Student: The target is a cyclodipeptide synthase from Nocardiopsaceae, and the binder is a nanobody.

Target sequence: MSGTPETPGVIAPPRSGDAAPPARDTAEEGPRVRPLSPSCASAFDKGEHACLGISPFNGYFTTERITVLARWALDRFSTVHLYMPDGPSALTLEASGYPRRRASAKARRQANYLRNKMIRALDAVGAAEPQGMILDSGTLAGNRRYERLLGEAHALFDADAAFQEACLDAGRWILADRVESAELTTERMGIAARYLLAELPFFTHTPHIVGTASSVFCYHRPPDFVERLFQRRLPWGPQDGQGFVQLGPVP

Starting binder: QVQLVESGGALVQPGGSLRLSCAASGFISSFDSMRWYRQAPGKEREWVAGIKIRSGHTSYEDSVKGRFTISRDDARNTVYLQMNSLKPEDTAVYYCAKQVQRGSIYPEQYWGQGTQVTVSS

The predicted pose of the binder on its target:
Amino acid sequence: MSGTPETPGVIAPPRSGDAAPPARDTAEEGPRVRPLSPSCASAFDKGEHACLGISPFNGYFTTERITVLARWALDRFSTVHLYMPDGPSALTLEASGYPRRRASAKARRQANYLRNKMIRALDAVGAAEPQGMILDSGTLAGNRRYERLLGEAHALFDADAAFQEACLDAGRWILADRVESAELTTERMGIAARYLLAELPFFTHTPHIVGTASSVFCYHRPPDFVERLFQRRLPWGPQDGQGFVQLGPVP
Amino acid sequence: QVQLVESGGALVQPGGSLRLSCAASGFISSFDSMRWYRQAPGKEREWVAGIKIRSGHTSYEDSVKGRFTISRDDARNTVYLQMNSLKPEDTAVYYCAKQVQRGSIYPEQYWGQGTQVTVSS
Repeated sequence: MSGTPETPGVIAPPRSGDAAPPARDTAEEGPRVRPLSPSCASAFDKGEHACLGISPFNGYFTTERITVLARWALDRFSTVHLYMPDGPSALTLEASGYPRRRASAKARRQANYLRNKMIRALDAVGAAEPQGMILDSGTLAGNRRYERLLGEAHALFDADAAFQEACLDAGRWILADRVESAELTTERMGIAARYLLAELPFFTHTPHIVGTASSVFCYHRPPDFVERLFQRRLPWGPQDGQGFVQLGPVP
Repeated sequence: QVQLVESGGALVQPGGSLRLSCAASGFISSFDSMRWYRQAPGKEREWVAGIKIRSGHTSYEDSVKGRFTISRDDARNTVYLQMNSLKPEDTAVYYCAKQVQRGSIYPEQYWGQGTQVTVSS
């Protein structure tokens, strides 16, 4: 098994100069946790629900690291989901220049590969029904709460210039290592921004989608756009009970 | 079908102690979480404490930290809430809940019927 799909920089752009903090050396403590705001810390402390972001095309997510993250979450939260943006990852490939059909096929192959790693990791920690813990396009198909929020995010993107600019800037950031500056068109940035819009309901409204009072989205490298959401500097913001935490590196 | 039965609620004086029990009939998986909630008259139900069965990890609402302790007895299928240094603002109906994740996007939750705790001079 080669791990070839983890080619650096394909889905989420690496942030130049962004160094991982030193790894913690005790399994008992788990990853370091940085809540993005005091309300995020409150949601984390309640321990009700965690949603772990698992990015396609990201070499950080080996089976071993997913296992450590899942064990940590299952040890600390009442319920846990793993979120994989499988369909949205095709948008980054398309924005990078892949024909739509090839982008979709490549994203699907990576999603299957990553899903198998997630299932192996969940099996290793003893989860009874690993498939039920994974949120992806298949599990979200026909989910009315998610689809309504997605529609609202798109409507805001179309109607609010400041929000649109912020999403396009995030799209530019996603494409920074894949597309030369002179070739970054508004069209390409807009395609990449749709990836962000697809994730947005889980960053800010997971409690509504899964039916809990509170939830914490967990990721090791939150983009600046997410920091701004939780600082309430954008027209879209987290619902009551939604937190976001940055996780330190896992060995 | 899981049934949760709370007991141990009583009238106590400020500064007193009380131990609540939540006995579960039926299976409790290592992936379950047991949580205590309370509801004072005219108020919304609020989370108080929780314990994750597989790890023993406990968590507490800020106002009860250091005064309340959640624990479990696996042999008796029972979860406890030890309440020390009780204050009048702790007066409420206390509820036990079991939180379960099975095969769906929506976590399942089971509730007991509640036990009354009254703290007054």

What is the site like?

Tutor: It spans helices, strands and loops, mixing charged side chains, exposed backbone and hydrophobic patches. All structures and outcomes here are predictions, not measurements. Numbering is sequential along each chain.

Student: Round one makes V100L and G103S in CDR3. Val100 grazes target Thr79, and Gly103's backbone hydrogen-bonds to target Glu129. How does binding compare with the start?

Tutor: It is predicted to be worse, so the start remains the working design. Leu100 still grazes Thr79 and Ser103 bonds to Glu129, but binder Ile105 loses target Val210. Either substitution may shift the loop.

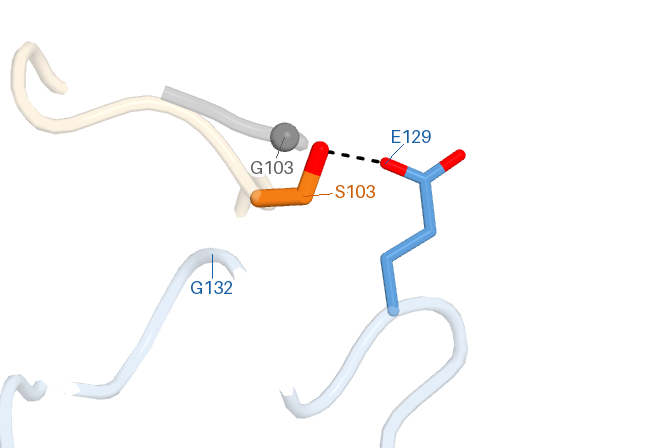
G103S, old side chain gray and new orange, with target Glu129 and Gly132 in blue. Here and below, any dashes link polar atoms that lie close in one sampled model; the discussion ignores those that don't recur across predictions.

Student: Ser30 in CDR1 has no steady contact, while His57 in CDR2 touches and hydrogen-bonds to target Arg76. What is the effect of S30G with H57Y?

Tutor: Neutral, by prediction, and neither is kept. Tyr57 rests on Arg76 without the hydrogen bond, suggesting that bond matters little.

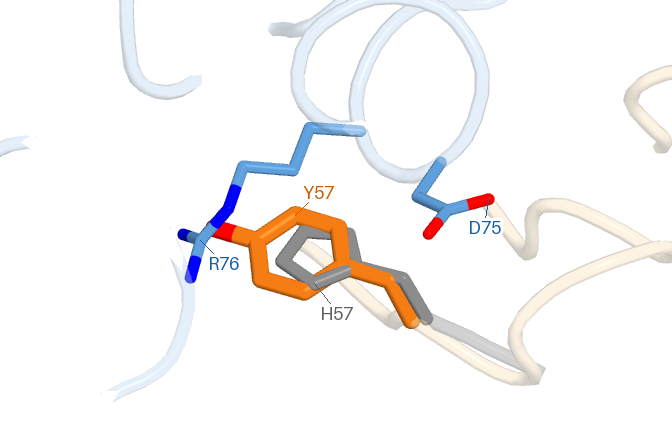
H57Y beside target Asp75 and Arg76.

Student: In CDR1, Phe31 lies against target Leu74, Gly126 and Ala127, and Ser33 hydrogen-bonds to target Ser78. Where does F31M with S33Q stand?

Tutor: Far behind the working design in predicted binding, with no reliable placement on the target. Glutamine may be too long for position 33, though the pair leaves the cause open.

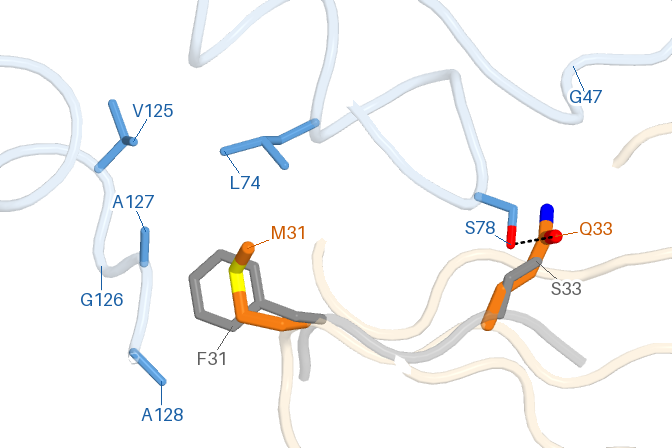
F31M and S33Q with target Leu74, Ser78, Gly126 and Ala127.

Student: Ser55 in CDR2 hydrogen-bonds to target Asp75's backbone, and Ser104 in CDR3 brushes target His81 and Gly132. After S55A and S104Y, does the binder attach better?

Tutor: No, it is expected to attach less well. Tyr104 gains a backbone bond to His81 and leans on Gly132, but Ala55 lacks the hydroxyl that bonded Asp75. That loss, with others nearby in CDR2, may outweigh the gains.

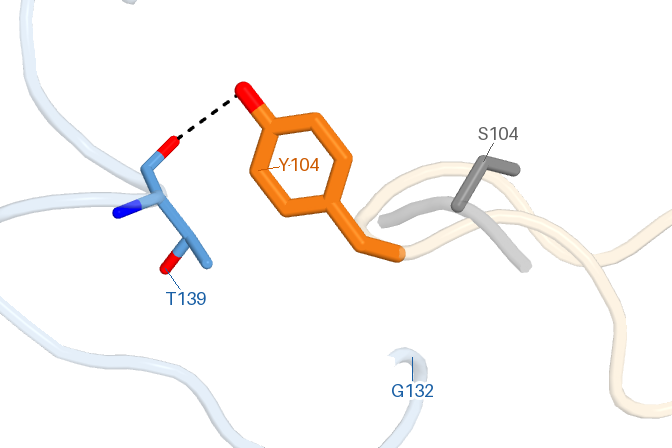
S104Y near target Gly132 and Thr139.

Student: F31V shrinks the side chain on target Leu74, and S59R replaces a CDR2 serine skimming target Asp45 and Lys46. Keep or toss?

Tutor: Toss; modelled binding worsens. Arg59 bonds to Asp45's backbone, but Val31 no longer reaches target Ala127. Valine may cover that patch too thinly, though its effect isn't isolated.

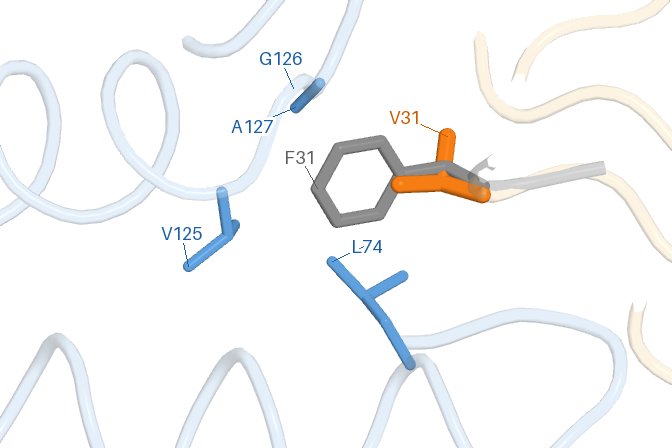
F31V, with the old binder laid onto the new pose, near target Leu74, Gly126 and Ala127.

Student: Arg54 in CDR2 salt-bridges target Asp75, touches Leu74 and bonds to Val125's backbone, close to target Arg71's like charge. Does R54L make a better, worse or equivalent binder?

Tutor: A worse one, as computed. Leu54 only grazes Asp75. The salt bridge and hydrogen bond probably outweigh any repulsion from Arg71.

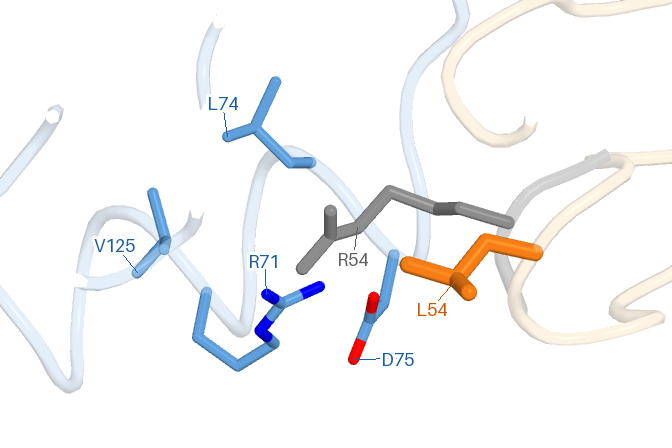
R54L among target Arg71, Leu74, Asp75 and Val125.

Student: Arg35 in CDR1 bonds to target Ser78 and Lys46's backbone, and lies against Glu48. How does binding compare following R35H?

Tutor: It is predicted to be far worse, and no dependable pose emerges. Histidine, shorter and mostly neutral, probably cannot span those partners or complement the acidic Glu48.

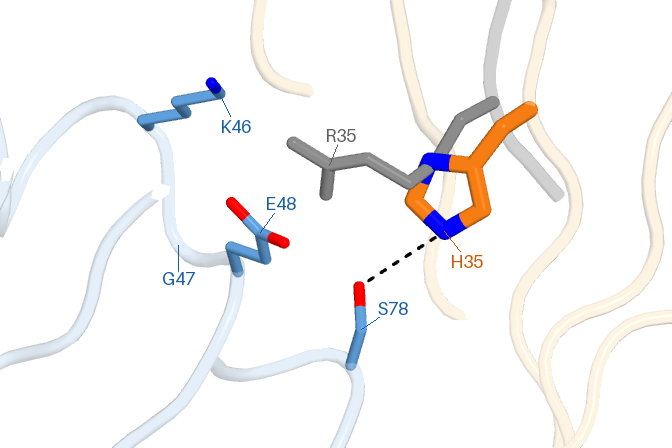
R35H with target Lys46, Gly47, Glu48 and Ser78.

Student: Tyr106 in CDR3 rests on target Val210. What is the effect of Y106D?

Tutor: Negative, in the prediction. Asp106 forms a salt bridge with target Arg145 but leaves Val210. Covering that hydrophobic surface seems worth more than the charge pair.

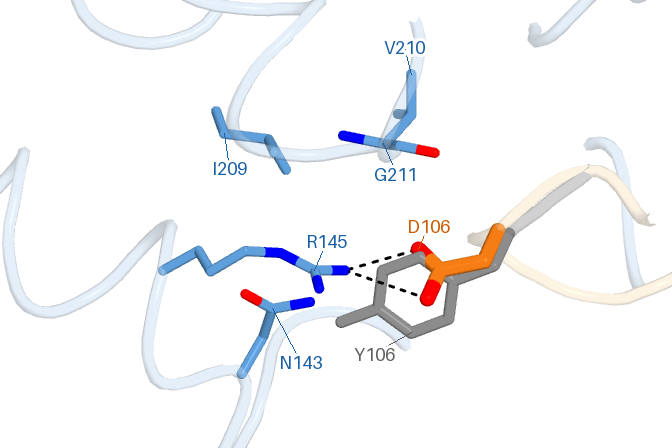
Y106D near target Asn143, Arg145 and Val210.

Student: S55H replaces the serine that bonds to target Asp75's backbone. Where does this variant stand?

Tutor: Behind the working design, as modelled. His55 still bonds to Asp75, but no longer to its backbone, and the binder loses some contact with target Leu74 and Val210. A small hydroxyl may fit here best.

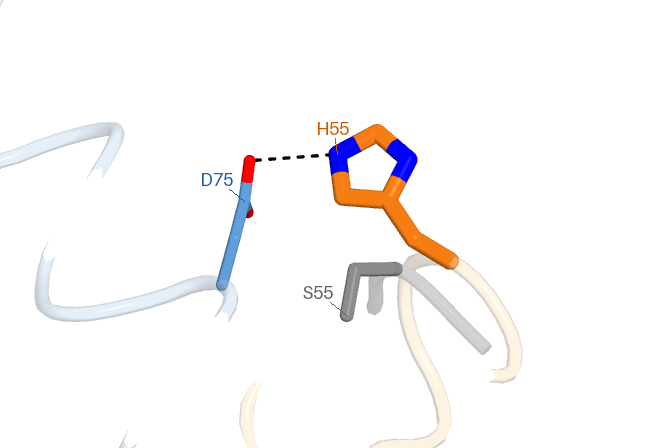
S55H beside target Asp75.

Student: Gln101 in CDR3 touches target Thr79 and hydrogen-bonds to Val80's backbone. Does Q101W attach better?

Tutor: No, predicted attachment is far poorer, with no trustworthy pose. The bulky ring probably cannot reproduce the slender amide's bond to that strand.

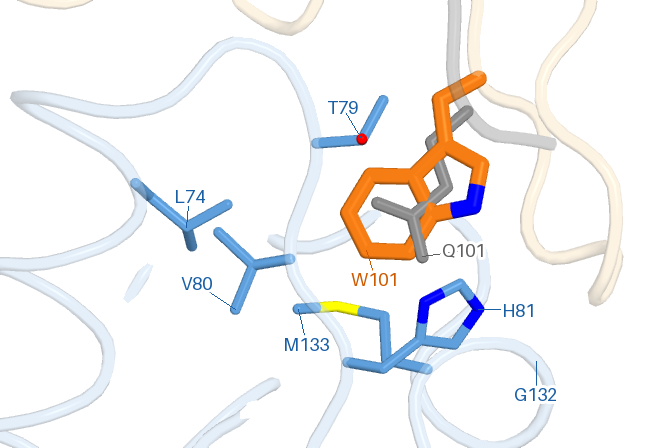
Q101W with target Thr79, Val80, His81 and Met133.

Student: S30R changes a serine with no steady partner, and F31M replaces the ring on target Leu74, Gly126 and Ala127. Keep or toss?

Tutor: Keep; predicted binding improves, and both enter the working design. Arg30 has no steady contact either, and Met31 touches just Leu74 and Ala127, so the contacts don't explain the gain or assign the credit. Since methionine is tolerated here, S33Q looks the likelier problem in round three.

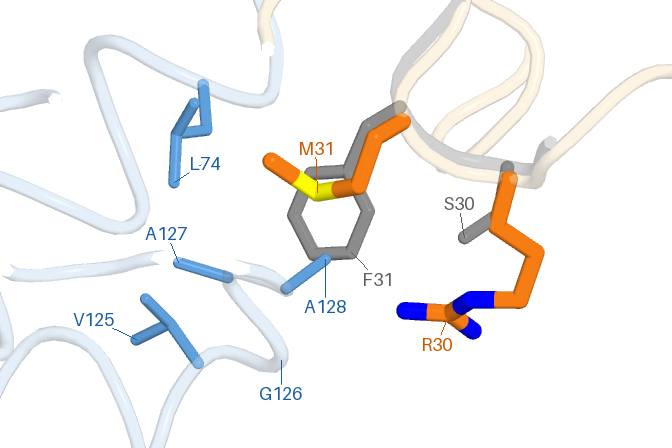
F31M and S30R near target Leu74, Gly126 and Ala127.

Student: Binder Ser33 bonds to target Ser78, and Gly103's backbone to target Glu129. Is S33V with G103N better, worse or equivalent?

Tutor: Far worse, by prediction, and its placement is uncertain. Branched valine may crowd Ser78, or CDR3 may need glycine's flexibility.

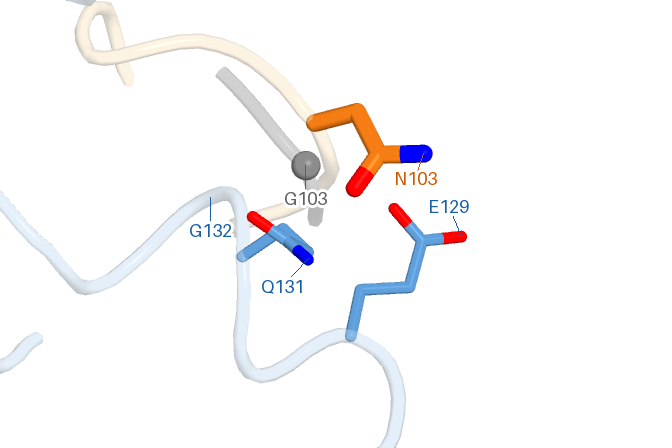
G103N near target Glu129, Gln131 and Gly132.

Student: S33A removes the hydroxyl that bonds to target Ser78. How does it compare with the working design?

Tutor: It is predicted to bind better, and is carried forward. Ala33 sits against Ser78 without the bond. Given the glutamine and valine rounds, small size seems more important here than hydrogen bonding.

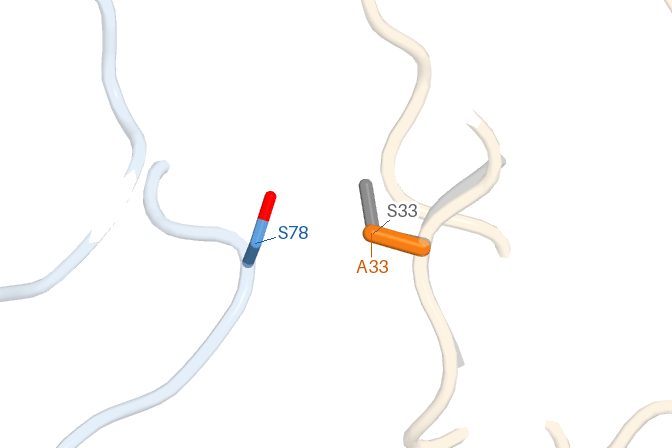
S33A beside target Ser78.

Student: Binder Met31 touches target Leu74 and Ala127, while Gln109 in CDR3 has no lasting contact. What is the effect of M31Y with Q109I?

Tutor: Negative, as computed. Tyr31 bonds to target Val125's backbone, while binder Arg54 loses its own bond there, so they may compete. Ile109 finds no steady partner but could still contribute.

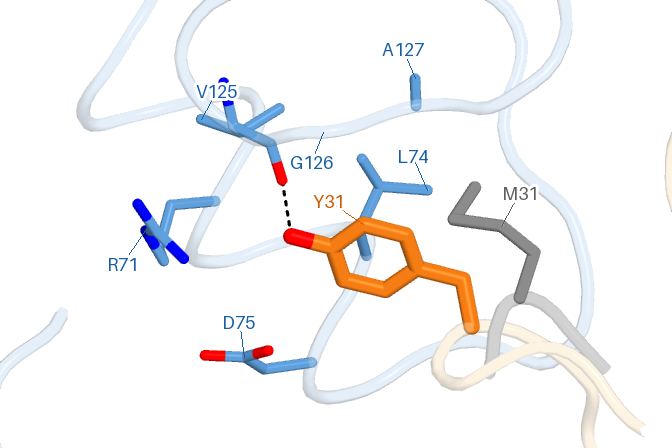
M31Y among target Leu74, Asp75, Val125 and Ala127.

Student: Now M31Y, at that same patch, comes with Q99H. Gln99 in CDR3 currently hydrogen-bonds to target Ser78. Where does this pair stand?

Tutor: About level in predicted binding, so the working design stays. Tyr31 now lies on target Gly126, Ala127 and Ala128, and His99 touches target Glu48 and Ser78 without the bond. Binder Ile105 loses its backbone bond to target His81. Gains and losses may cancel.

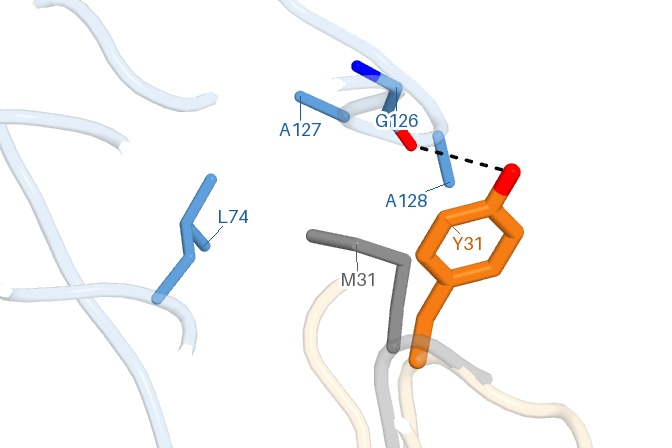
M31Y with target Leu74, Gly126, Ala127 and Ala128.

Student: Lys52 in CDR2 bonds to the backbones of target Phe77 and Ser78. Binder Tyr106 covers target Val210 and now bonds to Asn143. After K52N and Y106V, is attachment better?

Tutor: No, it is expected to be far weaker. Asn52 bonds to target backbone at Leu74, Asp75 and Phe77 but misses Ser78, while Val106 loses Asn143 and scarcely reaches Val210. Lost reach at either position, or lost charge near Asp75, could be responsible.

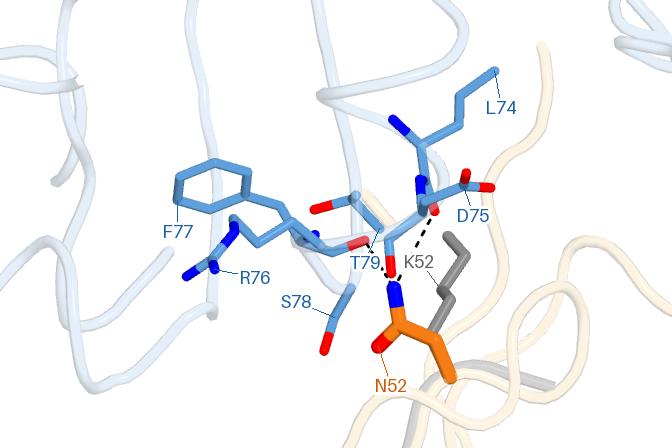
K52N with target Leu74, Asp75, Phe77 and Ser78.

Student: Binder Ser59 skims target Asp45 and Lys46, while Gln101 touches target Thr79 and Met133 and bonds to Val80's backbone. S59G with Q101V: keep or toss?

Tutor: Toss; modelled binding worsens greatly, leaving no credible pose. Valine's side chain cannot hydrogen-bond, and Q101W also points to a need for glutamine, though Gly59 may share the blame.

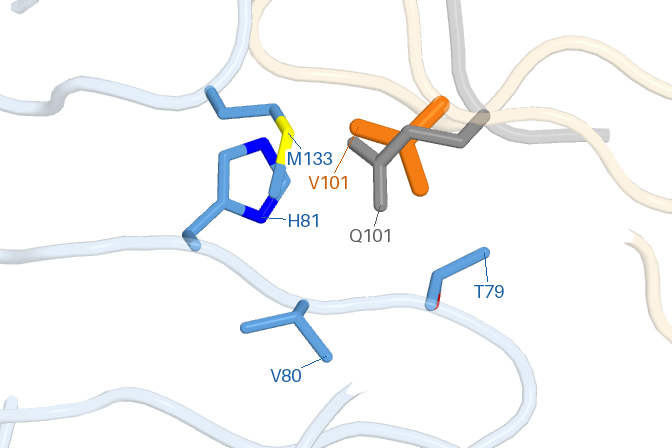
Q101V near target Thr79, Val80, His81 and Met133.

Student: Which design is best overall?

Tutor: The one carrying S30R, F31M and S33A. It is predicted to bind far better than the start, with a confidently modelled interface.

Final binder: QVQLVESGGALVQPGGSLRLSCAASGFISRMDAMRWYRQAPGKEREWVAGIKIRSGHTSYEDSVKGRFTISRDDARNTVYLQMNSLKPEDTAVYYCAKQVQRGSIYPEQYWGQGTQVTVSS

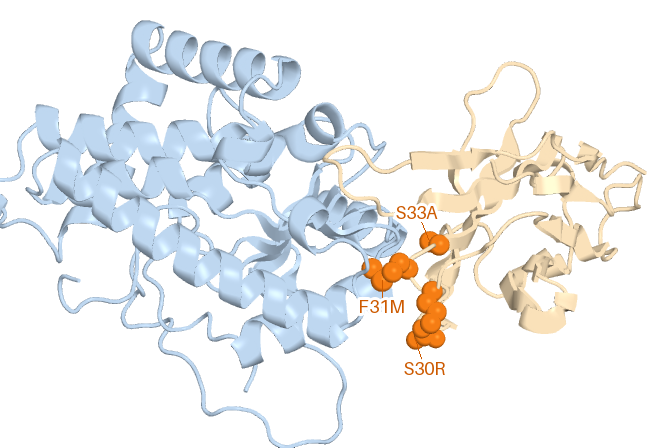
The whole final complex, target pale blue and binder pale orange, with side chains changed by S30R, F31M and S33A as orange spheres.

Student: What does this target want from a binder?

Tutor: The predictions favor polar side chains that reach its backbone: binder Arg35 to target Lys46 and Gly47, Lys52 to Phe77 and Ser78, Ser55 to Asp75, and Gln101 to Val80. Binder Arg54 adds a salt bridge to target Asp75.

They also favor a small alanine at binder position 33, facing target Ser78, and hydrophobic cover around it. Binder Met31, introduced with Arg30, lies on target Leu74 and Ala127, Ile105 on target Leu135, and Tyr106 and Pro107 on target Val210.

They argue against shortening binder Arg35 or Arg54, replacing Ser55 or Gln101, and trading Tyr106's ring for a negative charge. Paired substitutions suggest, less firmly, avoiding bulk at 33 and keeping Lys52 and Gly103. A new contact often fails to make up for the ones it displaces.